Student: A tyrosine on a strand of our target, the IrrE N-terminal-like domain-containing protein from Orenia metallireducens, meets two helices of a 63-residue minibinder.

Target: MRRIKHAEIEARRFLAEHRLSLPLNLEEVAKLLDTKITYASFQGDGAILYKGNKYNLIIANKNQELGQLRFNIAHEISHCLLKHEGTFFHTHPGNDKPIYEKCADTCASELLIPRLELKRKYPLFNGDVKKLKKHFMVSEKAMVTKLQILNLSYTNTFYR

Starting binder: MTKKEIKEFSESFLFLLVFVKSGKYSDDKKAKKYFKPYEDFKKKYSKKELEEAIDKYIEILKS

Modelled complex:
Amino acid sequence: MRRIKHAEIEARRFLAEHRLSLPLNLEEVAKLLDTKITYASFQGDGAILYKGNKYNLIIANKNQELGQLRFNIAHEISHCLLKHEGTFFHTHPGNDKPIYEKCADTCASELLIPRLELKRKYPLFNGDVKKLKKHFMVSEKAMVTKLQILNLSYTNTFYR
Amino acid sequence: MTKKEIKEFSESFLFLLVFVKSGKYSDDKKAKKYFKPYEDFKKKYSKKELEEAIDKYIEILKS
């Protein structure tokens, strides 16, 4: 589907247009999208996105590991960047079309782990997932998923 | 809406969002107490006015 590829391209354009550096500062990105990030502790996965008329609010779940927390925030940021419509709870499959959620995941992945930067760092770290995920400040799952999508081999369990 | 009303409504609304997301909405008597400002303000003000209040609240959080 061309929408998923478009989501990736839009993330790349956004990073370049605003000259954003890595590891990505999610507060800076949110400000550019008229979005405030706040934090709460609650049960369940993901974050909450409220899209207002002028401003958006992301409520991030502090109960998540840092890499997952960053991905959850980037996912909701991506709905804002891609101008996805909705009122509440945008991370629920039943509320949004699956394609919009996949586009948000793709955009979030490219924002946090830009393809070009990964290709540049990959040989420098010899495909070591621990070094790569630390560089991008993402979870091991997110890092491995991106490597698999790009068909890049990796080492992830037996490293000194 | 006054500044106090904006704060009271918006915080009640955010509590509702978090509570519904967590799946604990229907079984907590405490939760109903925290929802009361939200319900009361819905009776006094239009949907548009309440949405504008949330925008103003978020603007304050950003400053």

What surrounds that tyrosine?

Tutor: That is target Tyr50. Binder helix 1 covers it along with the target's hydrophobic Phe42, Ile48, Leu57 and Ile59, while helix 3 also reaches target Lys36 and the Asn53 to Tyr55 loop. All structures and effects here are a model's predictions, plausible but unverified by measurement.

Student: What does S12V+K62L do to the binder?

Tutor: It is predicted to be advantageous and becomes the parent. Binder Leu62 keeps the lysine's contacts with target Lys36 and Tyr55 and adds Asp34. Removing a positive charge beside Lys36 may help. Binder position 12 makes no lasting contact, but its contribution cannot be separated.

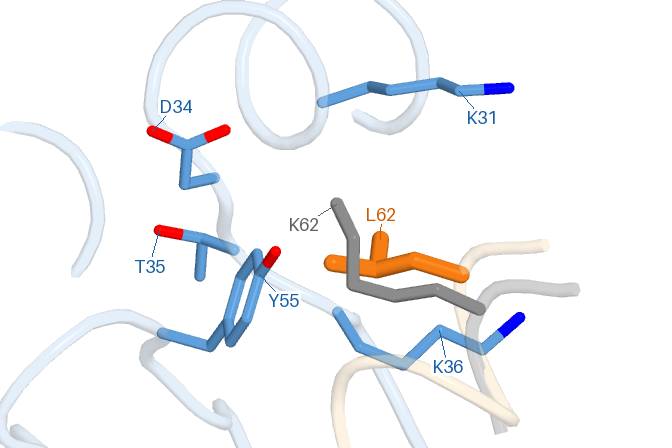
K62L near target Asp34, Lys36 and Tyr55, with the old side chain gray, the new orange and target residues blue. Each close-up shows one of several predicted models, with close polar atoms joined by dashes; some don't hold up in repeat predictions, and the text doesn't count them.

Student: And L17N+I54G?

Tutor: Predicted binding is far weaker, with no reliable placement of the binder. The parent's Leu17 touches target Ile48 and Phe89, and its Ile54 touches target Tyr50. Polar asparagine and tiny glycine probably sacrifice that hydrophobic packing.

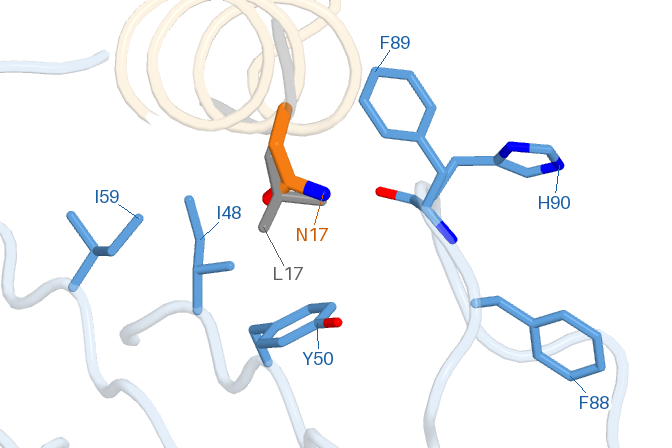
L17N overlaid on the parent's pose, near target Ile48, Tyr50 and Phe89.

Student: How about F13W+E59V?

Tutor: The pair is predicted to be very damaging. Binder Trp13 adds target Leu57 and Phe88 to the phenylalanine's contacts, but binder Leu14 loses Leu57, perhaps displaced by the larger ring. Binder Val59 still touches target Tyr55 but cannot make the glutamate's hydrogen bond.

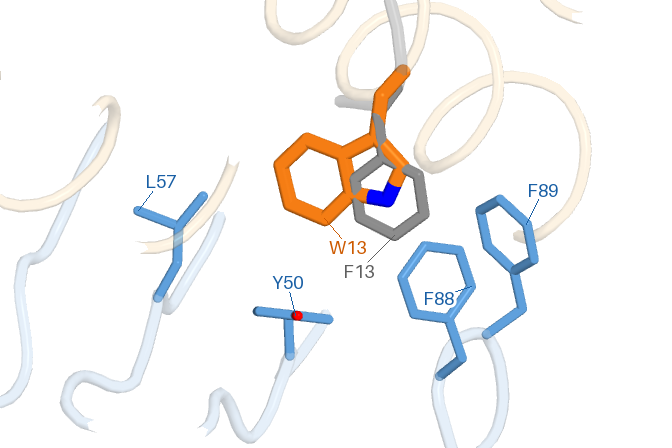
F13W among target Tyr50, Leu57, Phe88 and Phe89.

Student: What about L14M+L17K+D55G+L61I?

Tutor: Much weaker binding is predicted, and the binder's position is uncertain. Binder Lys17 would put a charge against target Ile48, while glycine removes the Asp55 side chain that hydrogen-bonds to the target loop's backbone. Either could hurt, as could the accompanying mutations.

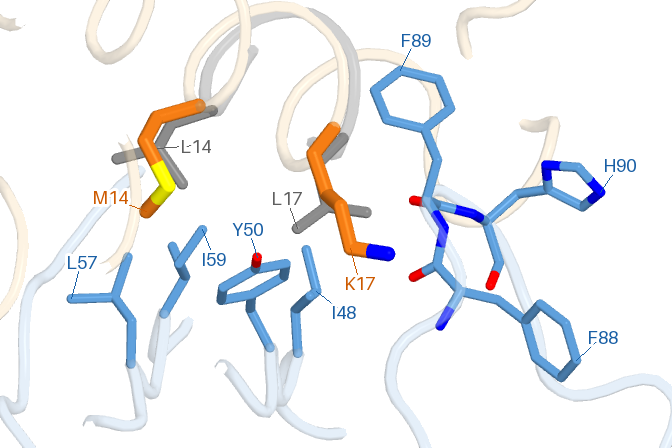
L17K+L14M overlaid on the parent's pose, near target Ile48, Leu57 and Phe89.

Student: And L17F+S22T+E51D?

Tutor: Predicted binding is stronger, making this the parent. Binder Phe17 rests against target Ile48 and Tyr50, where leucine meets Ile48 and Phe89, so aromatic packing may suit this spot. Binder Thr22 sits against target Phe42, which serine only grazes. Binder position 51 still just brushes target Asn53.

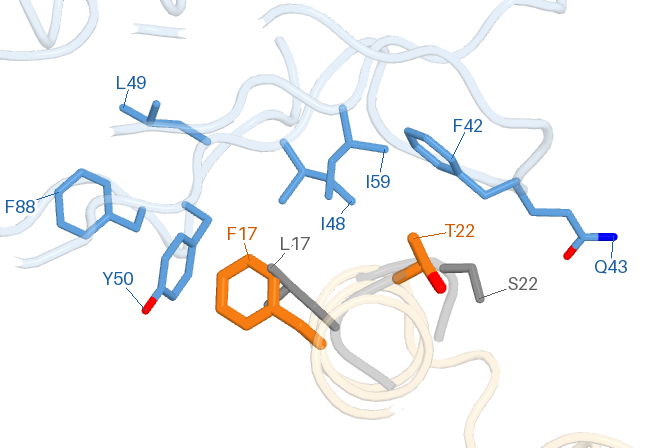
L17F+S22T beside target Phe42, Ile48 and Tyr50.

Student: What happens with K24G+K30E+Y34K+E59K?

Tutor: It is predicted to be severely damaging, leaving no dependable pose. The binder gives up Lys24, which touches target Gln43, and Glu59, which hydrogen-bonds to target Tyr55. The other mutations lie outside the interface and might affect folding.

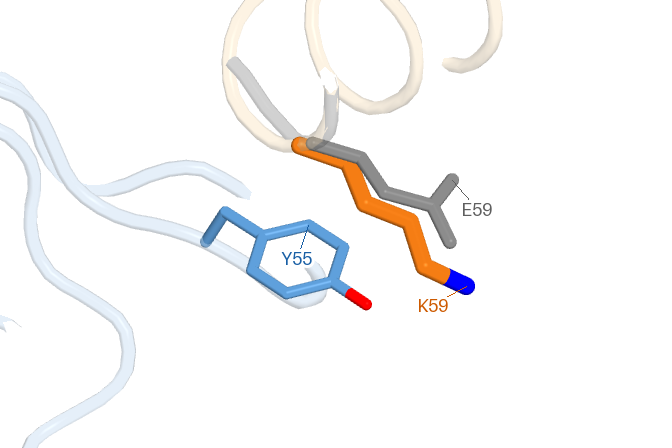
E59K overlaid on the parent's pose, beside target Tyr55.

Student: And T22I+L62V?

Tutor: Predicted binding is much weaker. Binder Ile22 retains target Phe42, but Val62 loses the leucine's contacts with target Asp34, Lys36 and Tyr55. Valine is probably too short to reach them.

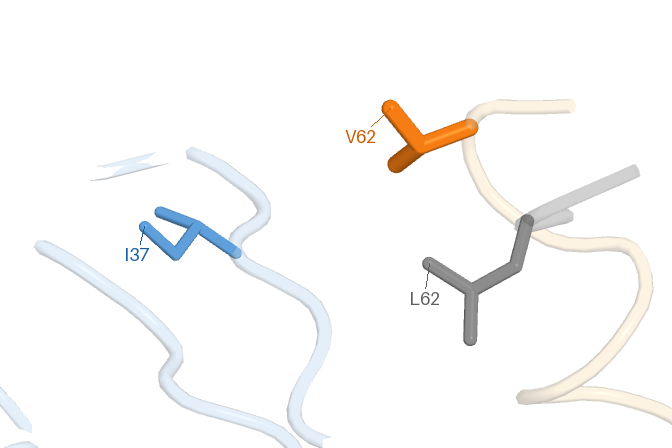
L62V near target Ile37, with the parent overlaid on the new pose.

Student: How does K21R+E59K fare?

Tutor: This design is predicted to be very damaging, and no clear binding mode emerges. The parent's Lys21 lies against target Ile48 and Phe88, where arginine may fit poorly. The recurring charge reversal at binder Glu59 is also suspect, though not isolated.

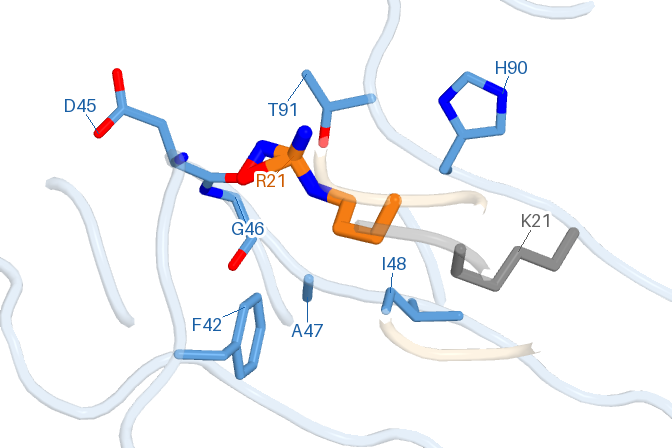
K21R near target Phe42, Asp45 and Ile48.

Student: What about L14V+F17Y+K21L+L62K?

Tutor: Far weaker binding is expected, without a trustworthy pose to explain it. The mutations shorten the side chain facing target Leu57, add a hydroxyl near target Ile48 and restore a positive charge beside target Lys36.

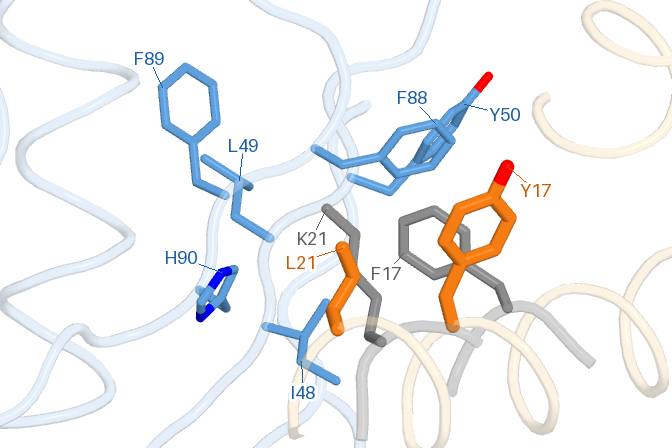
F17Y+K21L near target Ile48, Tyr50 and Phe88.

Student: And F19L+K21A+D27N+I54M?

Tutor: Together they are predicted to be advantageous, giving a new parent. Binder Ala21 keeps target Ile48 but drops Phe88, Met54 preserves the isoleucine's contact with target Tyr50, and binder Phe17 gains target Leu49. Alanine may let the helix settle closer, though no mutation earns sole credit. Binder positions 19 and 27 make no lasting contact.

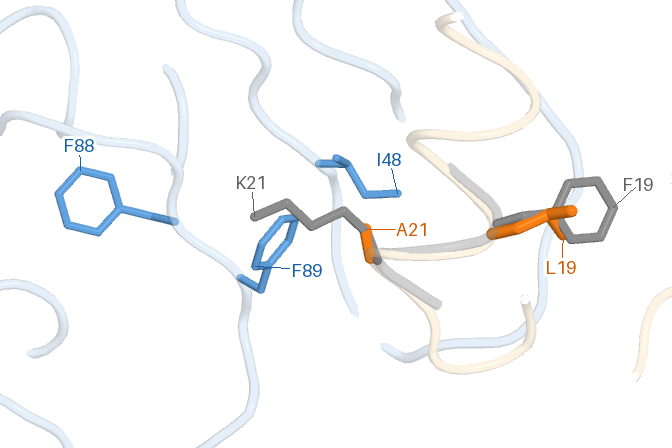
K21A+F19L with target Ile48, Phe88 and Phe89.

Student: What does L14A+F17Y do?

Tutor: Predicted binding becomes far weaker. Binder Ala14 loses target Leu57. Binder Tyr17 hydrogen-bonds to the backbone of target Phe89 but leaves Leu49, Tyr50 and Thr87. The new bond apparently cannot repay the lost packing.

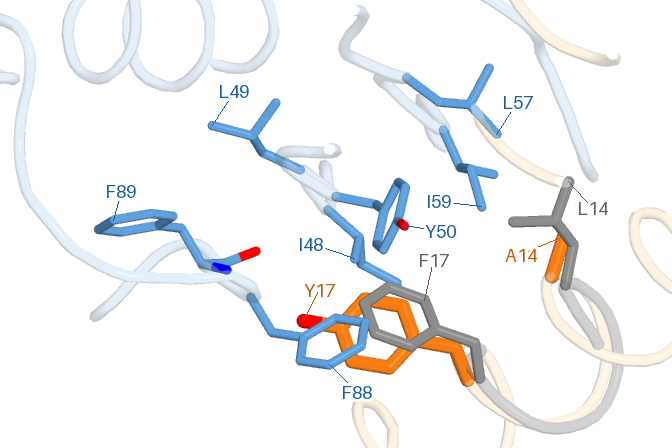
F17Y+L14A near target Tyr50, Leu57 and Phe89.

Student: And L14I+A21Y+D55G+L62V?

Tutor: The set is predicted to be highly damaging, with no convincing placement. Binder Asp55's hydrogen bonds and Leu62's reach are presumably lost again, and tyrosine may crowd target Ile48.

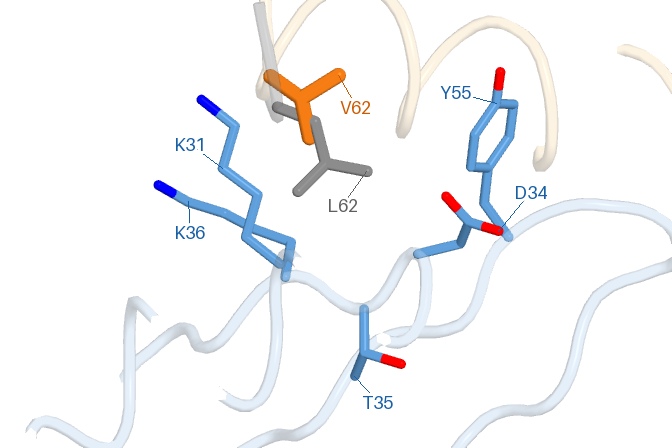
L62V overlaid on the parent's pose, near target Asp34, Lys36 and Tyr55.

Student: How about F17Y+V18S+A21H+D51N?

Tutor: Predicted binding is much weaker, and the pose is unresolved. The parent's Val18 nestles among target Phe42, Ile48 and Ile59. Serine there, with more polar neighbours, probably suits that oily patch poorly.

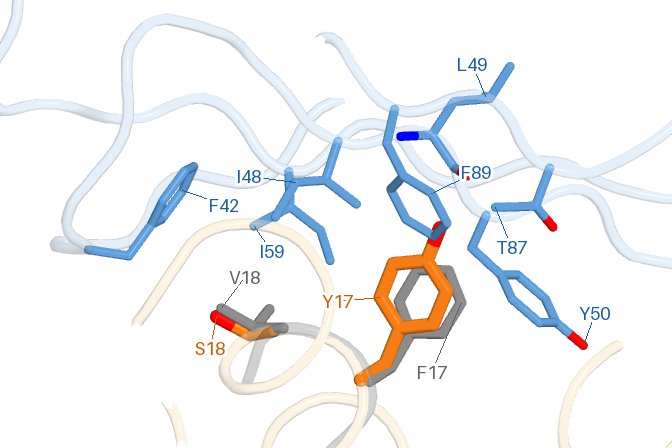
F17Y+V18S overlaid on the parent's pose, near target Phe42, Ile48 and Ile59.

Student: And F13M+D55E?

Tutor: These are predicted to be very damaging. Binder positions 13 and 17 both lose target Tyr50. Binder Glu55 still bonds to the backbone of target Asn53 and Lys54 but misses Tyr55, suggesting that the shorter aspartate fits this loop better.

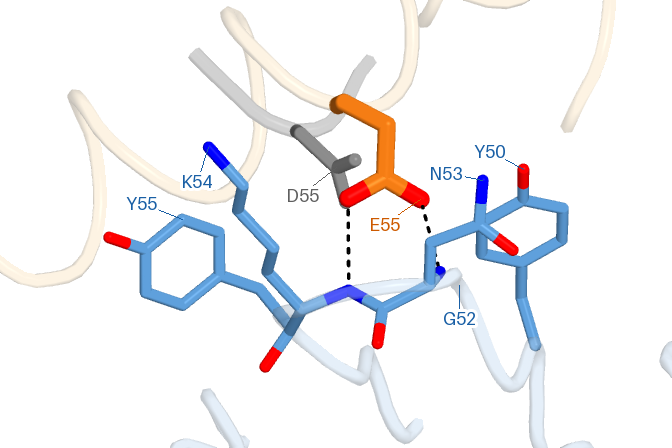
D55E beside target Asn53, Lys54 and Tyr55.

Student: What happens with L14A+D51E+E59A?

Tutor: Binding is predicted to be far weaker. Binder Ala14 only grazes target Leu57, and binder Ala59 touches target Tyr55 without the hydrogen bond. Both losses may matter, whereas binder position 51 stays peripheral.

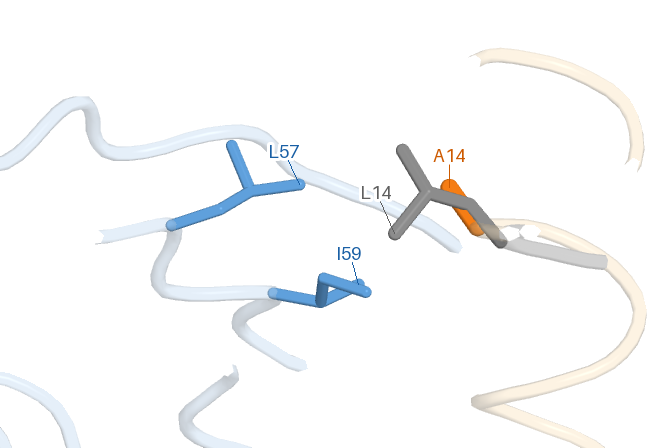
L14A beside target Leu57 and Ile59.

Student: And F17Y+D51E+I58V?

Tutor: Predicted binding is weaker. Binder Tyr17 gains a hydrogen bond to target Leu49's backbone, and binder Glu51 gains one to target Asn53. However, binder Val58 keeps only target Tyr55, where isoleucine also reaches Tyr50, Asn56 and Leu57. Lost packing may again outweigh new bonds.

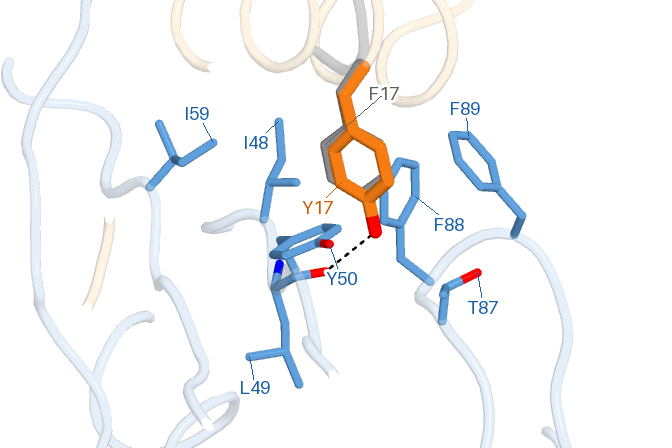
F17Y near target Ile48, Leu49 and Tyr50.

Student: Which design comes out best?

Tutor: The one combining S12V+K62L, L17F+S22T+E51D and F19L+K21A+D27N+I54M. Its interface is confidently modelled, and its predicted binding is far stronger than the starting binder's.

Final binder: MTKKEIKEFSEVFLFLFVLVATGKYSNDKKAKKYFKPYEDFKKKYSKKELDEAMDKYIEILLS

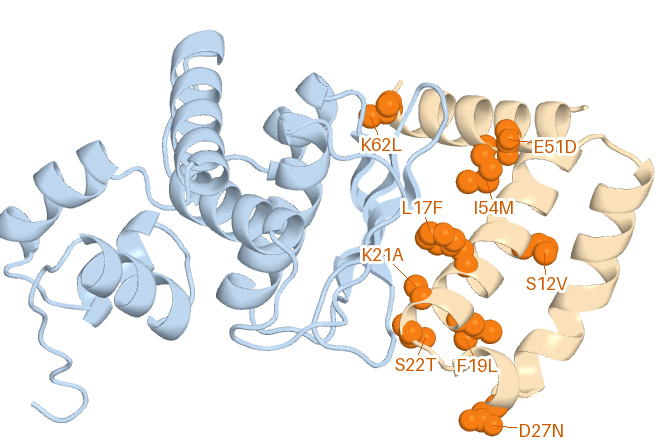
The final complex, with the target pale blue, the binder pale orange and side chains differing from the start as orange spheres.

Student: So what does this target want?

Tutor: Since the mutations come in groups, individual preferences are inferences. On binder helix 1, the predictions favor Phe13 and Phe17 against target Tyr50, Leu14 against target Leu57, and Val18, a small Ala21 and Thr22 over the target's Phe42 and Ile48 patch.

On binder helix 3, they favor hydrophobic Met54 and Ile58 around target Tyr50, Asp55 bonding to the target loop's backbone, Glu59 bonding to target Tyr55, and Leu61 and Leu62 beside target Lys36.

They disfavor shortening binder positions 14, 58 or 62, placing polar groups at 17 or 18, even tyrosine's hydroxyl at 17, and replacing binder Asp55 or Glu59.